Edits to a minibinder against the NADH ubiquinone oxidoreductase 20 kDa subunit

The target is a bacterial NADH ubiquinone oxidoreductase 20 kDa subunit, or possibly one domain of it. The site is mostly helical and mixes hydrophobic side chains with charged and polar ones.

Target sequence: MFWPIYGLTKKYTEKKLNISKLNLKQLYIKNIFKRSIHIFCIDVGNDNALNFEIFALLSPKYNLHRLGIFFTQTPREADLLIVLGRPTEKMVPLMLEAINQMPEPFGVLLTENNDLGLSFDNFDIPNVIGHIKGDVSRDEMLSYILAFMKGDEKK

Starting binder, 68 residues: SDDDEPLSSEELLLLARAMFPAFEKLDEIQREKGSDEVTDEDIEEVLKYVPEELSIYARIVLEILKNQ

Co-folded model of the target and the binder:
Amino acid sequence: MFWPIYGLTKKYTEKKLNISKLNLKQLYIKNIFKRSIHIFCIDVGNDNALNFEIFALLSPKYNLHRLGIFFTQTPREADLLIVLGRPTEKMVPLMLEAINQMPEPFGVLLTENNDLGLSFDNFDIPNVIGHIKGDVSRDEMLSYILAFMKGDEKK
Amino acid sequence: SDDDEPLSSEELLLLARAMFPAFEKLDEIQREKGSDEVTDEDIEEVLKYVPEELSIYARIVLEILKNQ
């Protein structure tokens, strides 16, 4: 039997370290999915397209709780804050208060589909792990959520 | 070679997406027999819904869920 080179899943015929490589793969996956993360979403830009993308992630198709991903109703219990849209002036205090309530360690994911509202550059937002502009999609949001669970810094 | 990180961020997304049909099948099994009654044979059935190249990672994810 010929095994092509796969970096992910296929077993190689090399007899050394097979047990060690399986243990490393198990540790890698366990470190990502071992803990639950809790996400607080705040809609500060009144952007229905972004709200629709978040609701799509909550659909049964994604089944995110099986990956340890939960959405909470309070920033005080959250690990990740997702900011939906650039804030209107009315919503700035609520955005800043949600950030202030986040317990360390936390991350912030900024999202915006358009140039309405106040630029995020006007604010000193801590712990930003990503900033999605333009055609924001549920898969792009999920990619950042998974990266946050993995612990990698995104630039 | 970077063997200390078996999955890139793109591959992790692919794994997560590949798990969704498997989770749907697992939901079906648990509705029929209860969450506490999921067997190793059930896990093998669920893994049929995942692409073969991701199967070892998918098995690990399902084992984590089984122990929670």

At the start, the binder's helix 1 lies against target F33, Y62, L67, L142 and L146 and forms salt bridges with R66 and D139. Its helix 3 covers target I29 and nearby residues, and its N-terminal loop rests on target Y28. All structures and binding outcomes here are computational predictions, and none is measured. Each trial edits the running best, initially the starting binder, and is compared with it.

1. L12V brings a decline in predicted affinity from the running best. Binder L12, in helix 1, sits among target I32, F33, L146 and K150, whereas the valine variant cannot be placed reliably on the target. Valine is shorter and less suited to a helix, so it may fill this largely hydrophobic spot poorly. The edit is dropped.

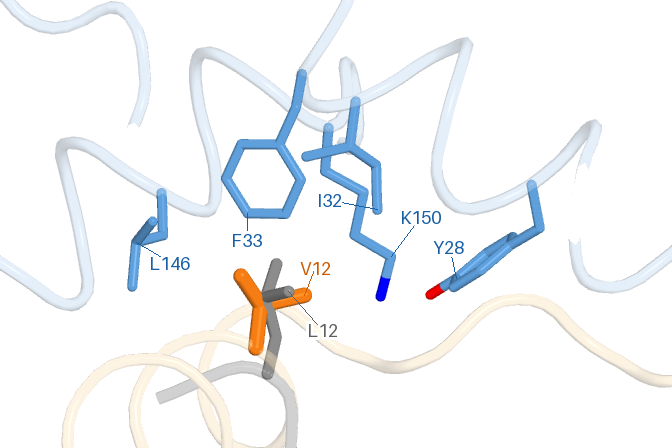
L12V overlaid on the earlier pose, with the old side chain gray, the new one orange and target I32, F33, L146 and K150 blue. Each close-up shows one of several predicted models, with close polar atoms joined by dashes; only those that persist from model to model count as bonds in the text.

2. For F23T, the predicted outcome is a large gain of affinity. Binder F23, in helix 1, leans against target N63, R66 and L67. Threonine keeps the R66 contact and hydrogen-bonds to N63, while binder M19 takes up contact with target L67. Binder L13 loses target L146, and binder L26 and L65 lose target R66. A small hydroxyl-bearing side chain plausibly suits this polar stretch better than a bulky ring. F23T is carried forward.

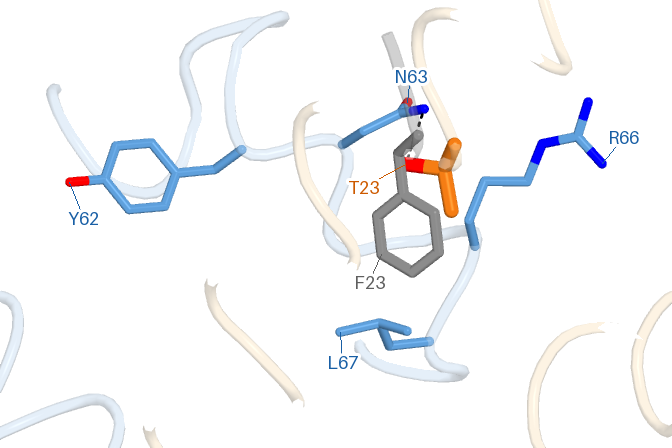
F23T with target Y62, N63, R66 and L67.

3. After L13V, the binder is expected to bind about as before. Leucine at this helix 1 position touches target L142, while valine touches D139 and S143 instead. Binder L26 also regains target R66. The exchanged contacts seem to be of similar worth, and the running best keeps L13.

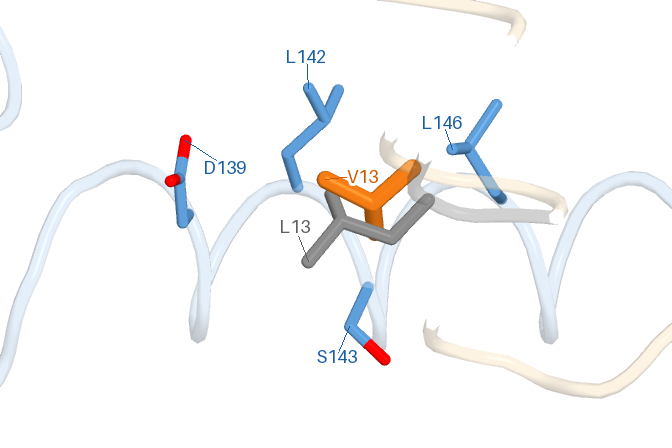
L13V with target D139, L142, S143 and L146.

4. F20L is a large loss for predicted binding. The ring of binder F20, in helix 1, nestles among target Y62, L64, L67 and L142, and with leucine no dependable complex emerges. Leucine is also hydrophobic, which suggests that this patch needs the size or flat shape of the ring as well. F20 stays.

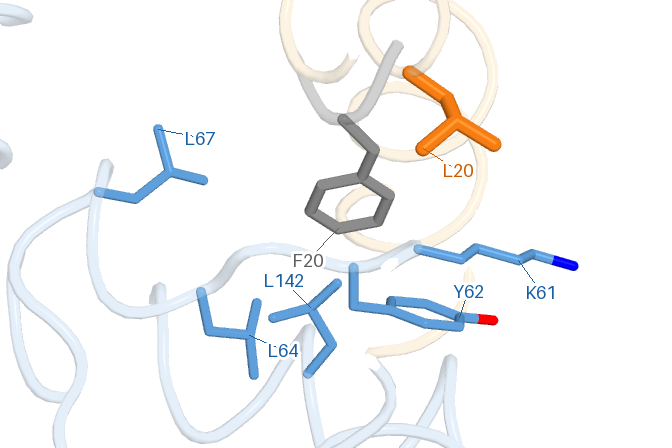
F20L overlaid on the earlier pose, with target Y62, L64, L67 and L142.

5. The Q30E variant is predicted to leave this binder about as able to bind the target. The hydrogen bond from binder Q30, in helix 1, to target R66 becomes a salt bridge, and binder L26 touches that arginine again. The cost of stripping water from a carboxylate may offset the added attraction. The edit is not kept.

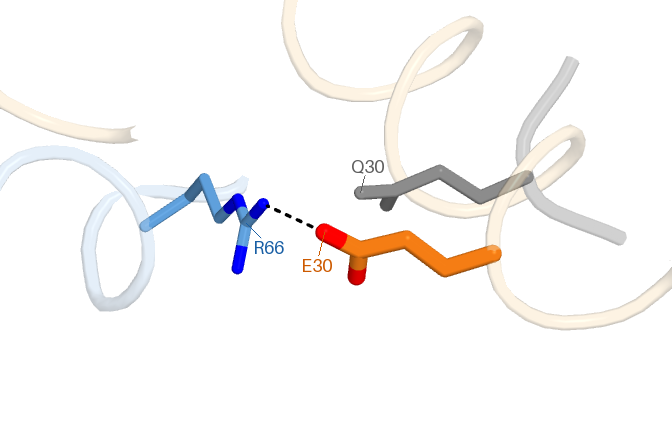
Q30E with target R66.

6. L7I+D27A shows a decline in modelled affinity from the running best. In the N-terminal loop, isoleucine still touches target Y28 and I29, but lacks leucine's contact with K25 and its backbone hydrogen bond to Y28. In helix 1, alanine merely rests against target R66, where aspartate has a salt bridge to R66 and a hydrogen bond to N63. Binder T23 and Y57 also lose their hydrogen bonds to target N63 and K25, respectively, although binder E11 gains a salt bridge to K25. The lost polar contacts could explain the decline, but neither edit can be singled out. Both are dropped.

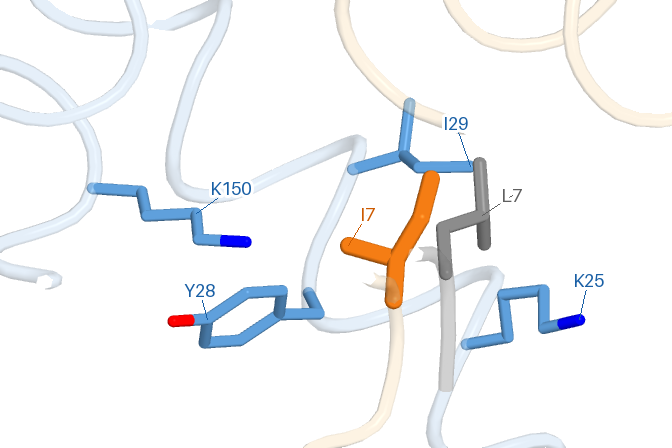
L7I with target K25, Y28, I29 and K150.

7. For S9Q+Q30E, the predicted outcome is a loss of affinity. Binder S9, early in helix 1, has no steady partner, while glutamine reaches target A147. Binder E30 again pairs with target R66, and binder L12 trades target F33 for Y28. Because Q30E alone is neutral in trial 5, S9Q is the likelier cause, perhaps by disturbing how L12 sits. Neither edit is kept.

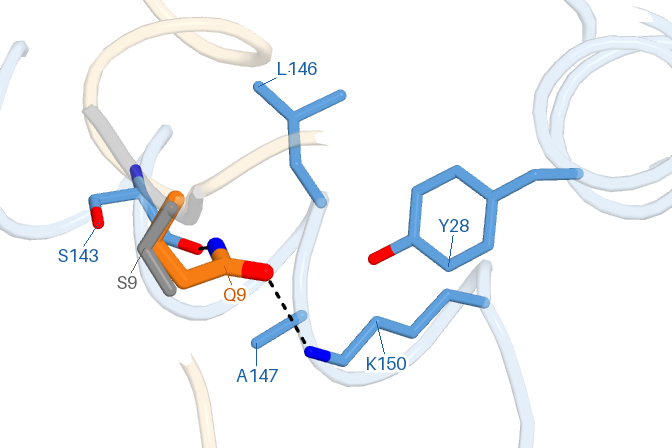
S9Q with target Y28, S143, L146, A147 and K150.

8. After F20T+I56F, the binder is expected to bind far more loosely. In the running best, binder F20 occupies the patch around target Y62 and L142, and binder I56, in helix 3, touches target L22. The variant has no trustworthy placement. Losing the ring would fit trial 4, though the added bulk at position 56 may also contribute. Both edits are discarded.

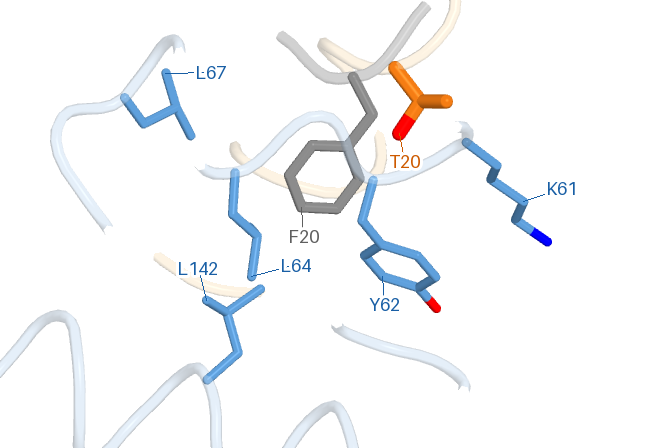
F20T overlaid on the earlier pose, with target Y62, L64, L67 and L142.

9. The L12Y variant is predicted to leave this binder less able to bind the target. Tyrosine keeps leucine's contacts with target I32, F33 and L146, reaches K150 and hydrogen-bonds to the L146 backbone. Around it, binder D2 and E5 gain polar contacts, binder L13 moves from target L142 to L146, and binder L7 loses its backbone hydrogen bond to target Y28. The added contacts do not explain a decline, although the rearrangement may mean that the ring fits only at a cost. L12 stays.

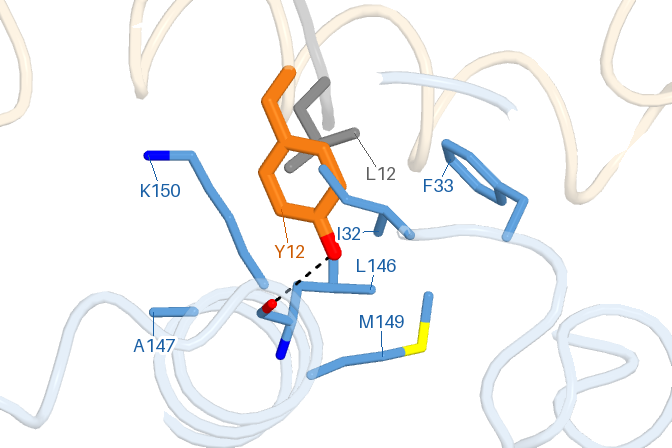
L12Y with target I32, F33, L146 and K150.

10. L12R+D27E brings a steep decline in computed affinity from the running best. Arginine puts a charge where binder L12 meets hydrophobic target I32, F33 and L146. Glutamate lengthens the acidic side chain that engages target N63 and R66. The resulting complex is too uncertain to read. Burying a charge is a plausible cause, but the effects of the edits are not separated, and neither is kept.

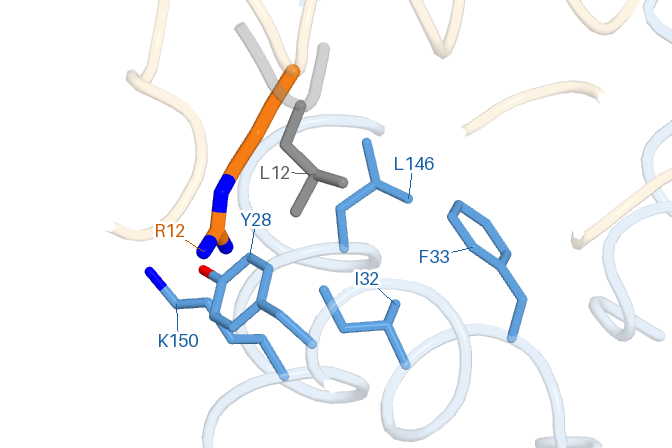
L12R overlaid on the earlier pose, with target I32, F33, L146 and K150.

11. For S9R+D27M, the predicted outcome is a large gain of affinity. Where binder S9 has no lasting contact, arginine hydrogen-bonds to target S143 and lies against Y144. At position 27, methionine only touches target N63, giving up aspartate's hydrogen bond there and its salt bridge to R66. The binder shifts on the target. Its D4 now meets target L27, Y28 and N31, while its L7 loses the backbone hydrogen bond to Y28. Arginine's long reach and polar tip may anchor this new pose, though this trial alone cannot divide the credit. Both edits are carried forward with F23T.

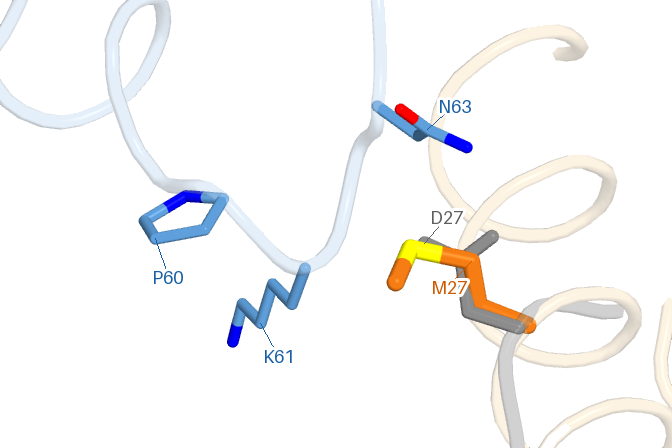
D27M, with the old binder overlaid on the new pose, beside target P60, K61 and N63.

12. After E11D, the binder is predicted to bind much more loosely. Binder E11, in helix 1, lies along target K25 and forms a salt bridge with it, and the aspartate variant finds no well-defined position. The charge is unchanged, so the shorter reach or weaker helix preference of aspartate probably matters. E11 stays.

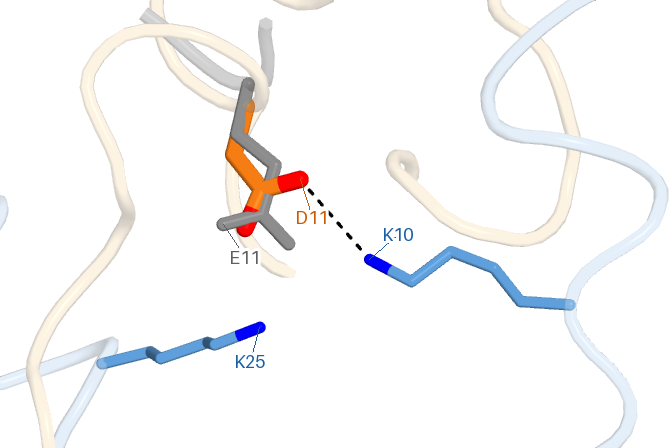
E11D with target K10 and K25.

13. R9S is a large loss for modelled binding. Restoring serine removes the side chain that reaches target S143 and Y144, and the binder's placement becomes uncertain. Binder M27 is still present, so D27M alone does not sustain the gain of trial 11, which appears to depend on arginine. R9 is retained.

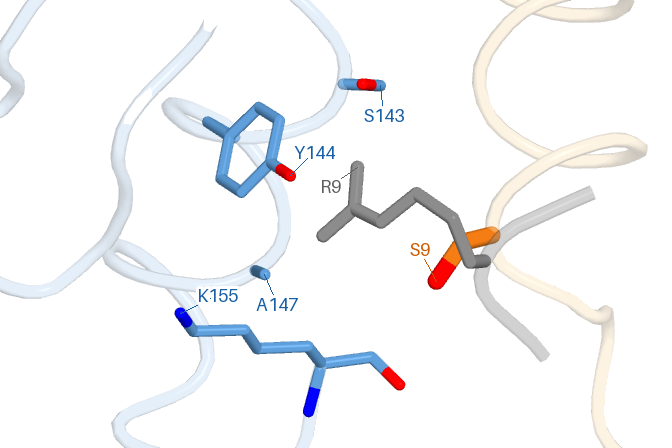
R9S overlaid on the earlier pose, with target S143, Y144 and A147.

14. The F20Y+L65R variant is expected to leave this binder far less able to bind the target. In the shifted pose, binder F20 is surrounded by target L57, Y62, R138, D139 and L142, while binder L65, in helix 3, rests on target R66 and L67. The variant yields no credible complex. A hydroxyl could crowd the ring's pocket, and arginine could be repelled by target R66, but this trial cannot distinguish these possibilities. Both edits are dropped.

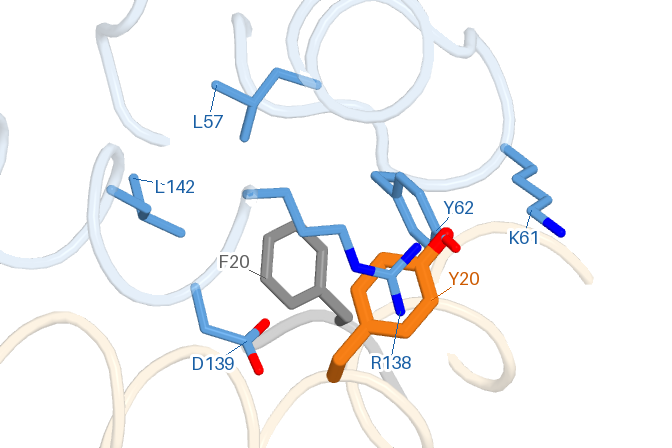
F20Y overlaid on the earlier pose, with target L57, Y62, R138, D139 and L142.

15. L12Y, now made in the shifted design, shows a sharp decline in predicted affinity from the running best. Binder L12 here only grazes target Y28, I32, S143, L146 and A147, yet the tyrosine variant cannot be positioned with confidence. Those light contacts do little to explain so large an effect. As in trial 9, there may be too little room for a ring. L12 stays.

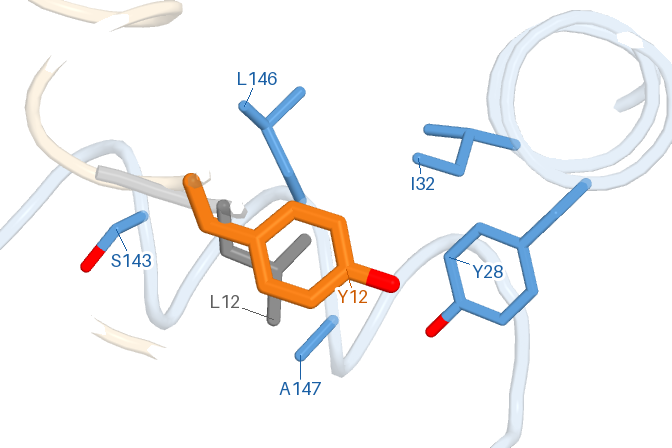
L12Y overlaid on the earlier pose, with target Y28, I32, S143, L146 and A147.

16. For F20L, also repeated in the shifted design, the predicted outcome is a large loss of affinity. Phenylalanine contacts target L57, Y62, R138, D139 and L142, of which leucine keeps only Y62. The binder moves again, its D4 leaving target L27, Y28 and N31 as its E5 engages target Y28 and K150. Together with trial 4, this suggests that the ring seats helix 1 in both the earlier pose and the current one. The edit is discarded.

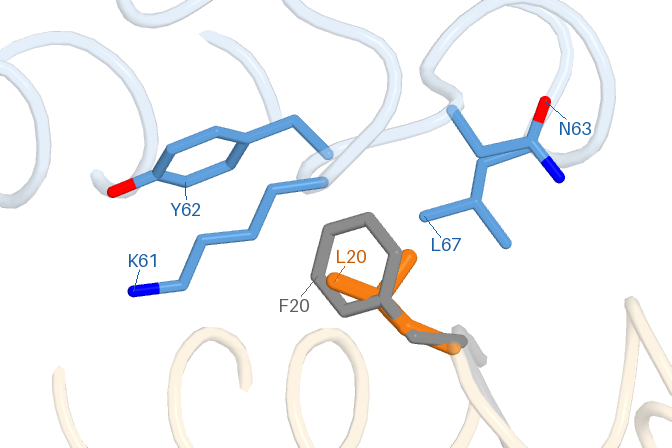
F20L, with the old binder overlaid on the new pose, beside target K61, Y62, N63 and L67.

17. After M27D, the binder is expected to bind much as before. Methionine's contact with target N63 gives way to a hydrogen bond from aspartate, and binder E5 loses touch with target K21. This variant has R9 without M27, so, together with trial 13, it points to S9R as the source of the gain in trial 11. The running best keeps M27.

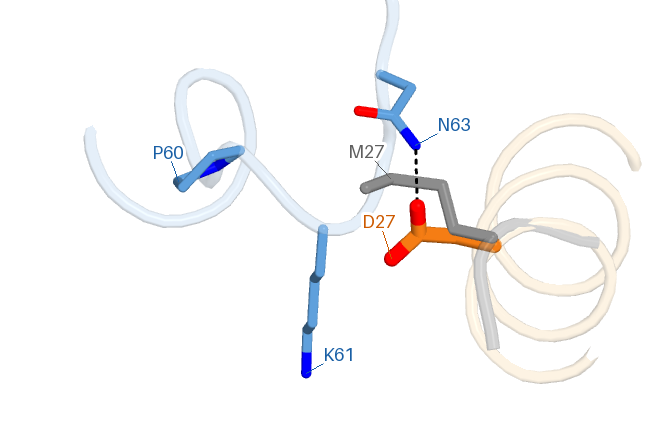
M27D with target P60, K61 and N63.

18. L13M is a large loss for computed binding. Binder L13 touches target D139, and the methionine variant has no reliable bound arrangement. That modest contact does not account for the result. Valine is tolerated in trial 3, so a longer, more flexible side chain may be the difficulty, although that trial involves the earlier pose. L13 stays.

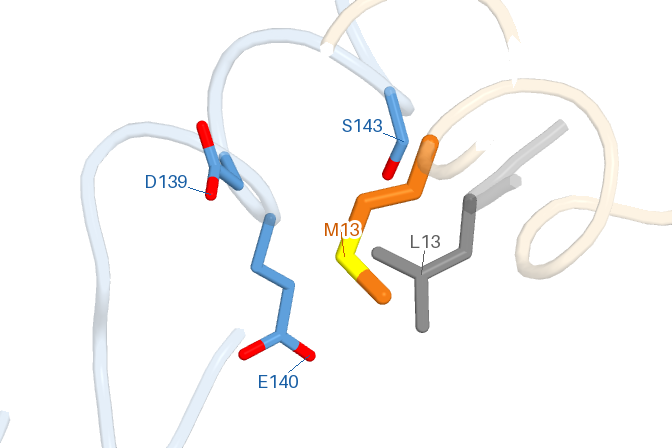
L13M with target D139, E140 and S143.

19. The L65R variant is predicted to leave this binder far less able to bind the target. Binder L65 lies against target R66 and L67, and with arginine the complex is poorly defined. A positive charge probably suits neither the like-charged neighbour nor the hydrophobic one. L65R alone is thus enough for a large loss like that of trial 14, which leaves the effect of F20Y unknown. The edit is not kept.

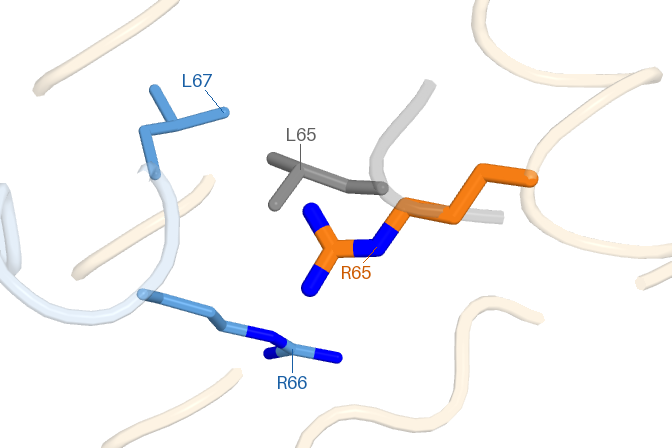
L65R overlaid on the earlier pose, with target R66 and L67.

The best design overall is S9R+F23T+D27M, from trial 11. It is predicted to bind far better than the starting binder, and its interface is modelled with confidence.

Final sequence: SDDDEPLSREELLLLARAMFPATEKLMEIQREKGSDEVTDEDIEEVLKYVPEELSIYARIVLEILKNQ

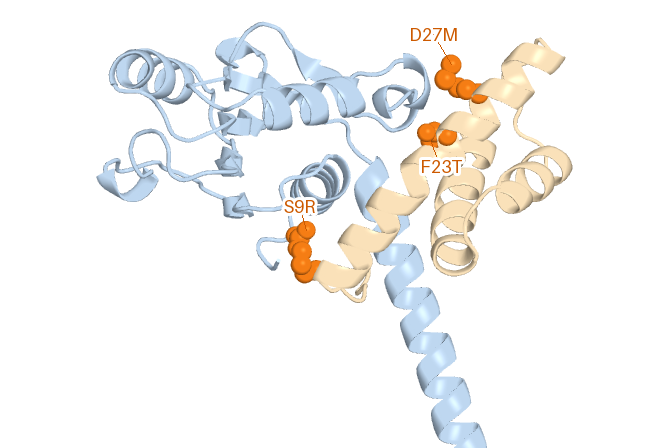
The whole final complex, with the target pale blue, the binder pale orange and the side chains changed by S9R+F23T+D27M as orange spheres.

Against this target, the predictions favor a binder whose helix 1 combines a hydrophobic anchor with well-placed polar side chains. Position 20 is best served by phenylalanine, set among target L57, Y62 and L142. Position 9 favors arginine, which reaches target S143 and Y144, over serine or glutamine. Position 23 favors small, polar threonine over phenylalanine, and in the final pose it hydrogen-bonds to the backbone of target Y62. Glutamate at position 11 pairs with target K25, and leucine suits positions 12 and 13. Helix 3 adds nonpolar contacts around target I29, F33 and L67, with leucine favored over arginine at binder position 65.

There is some latitude at binder position 27, where methionine and aspartate fare alike once R9 is present. The earlier pose also accepts glutamate at 30 and valine at 13. The predictions disfavor replacing the ring at 20 with leucine, shrinking or enlarging the leucine at 12, shortening the acid at 11, placing methionine at 13 and putting a positive charge at 65, beside target R66.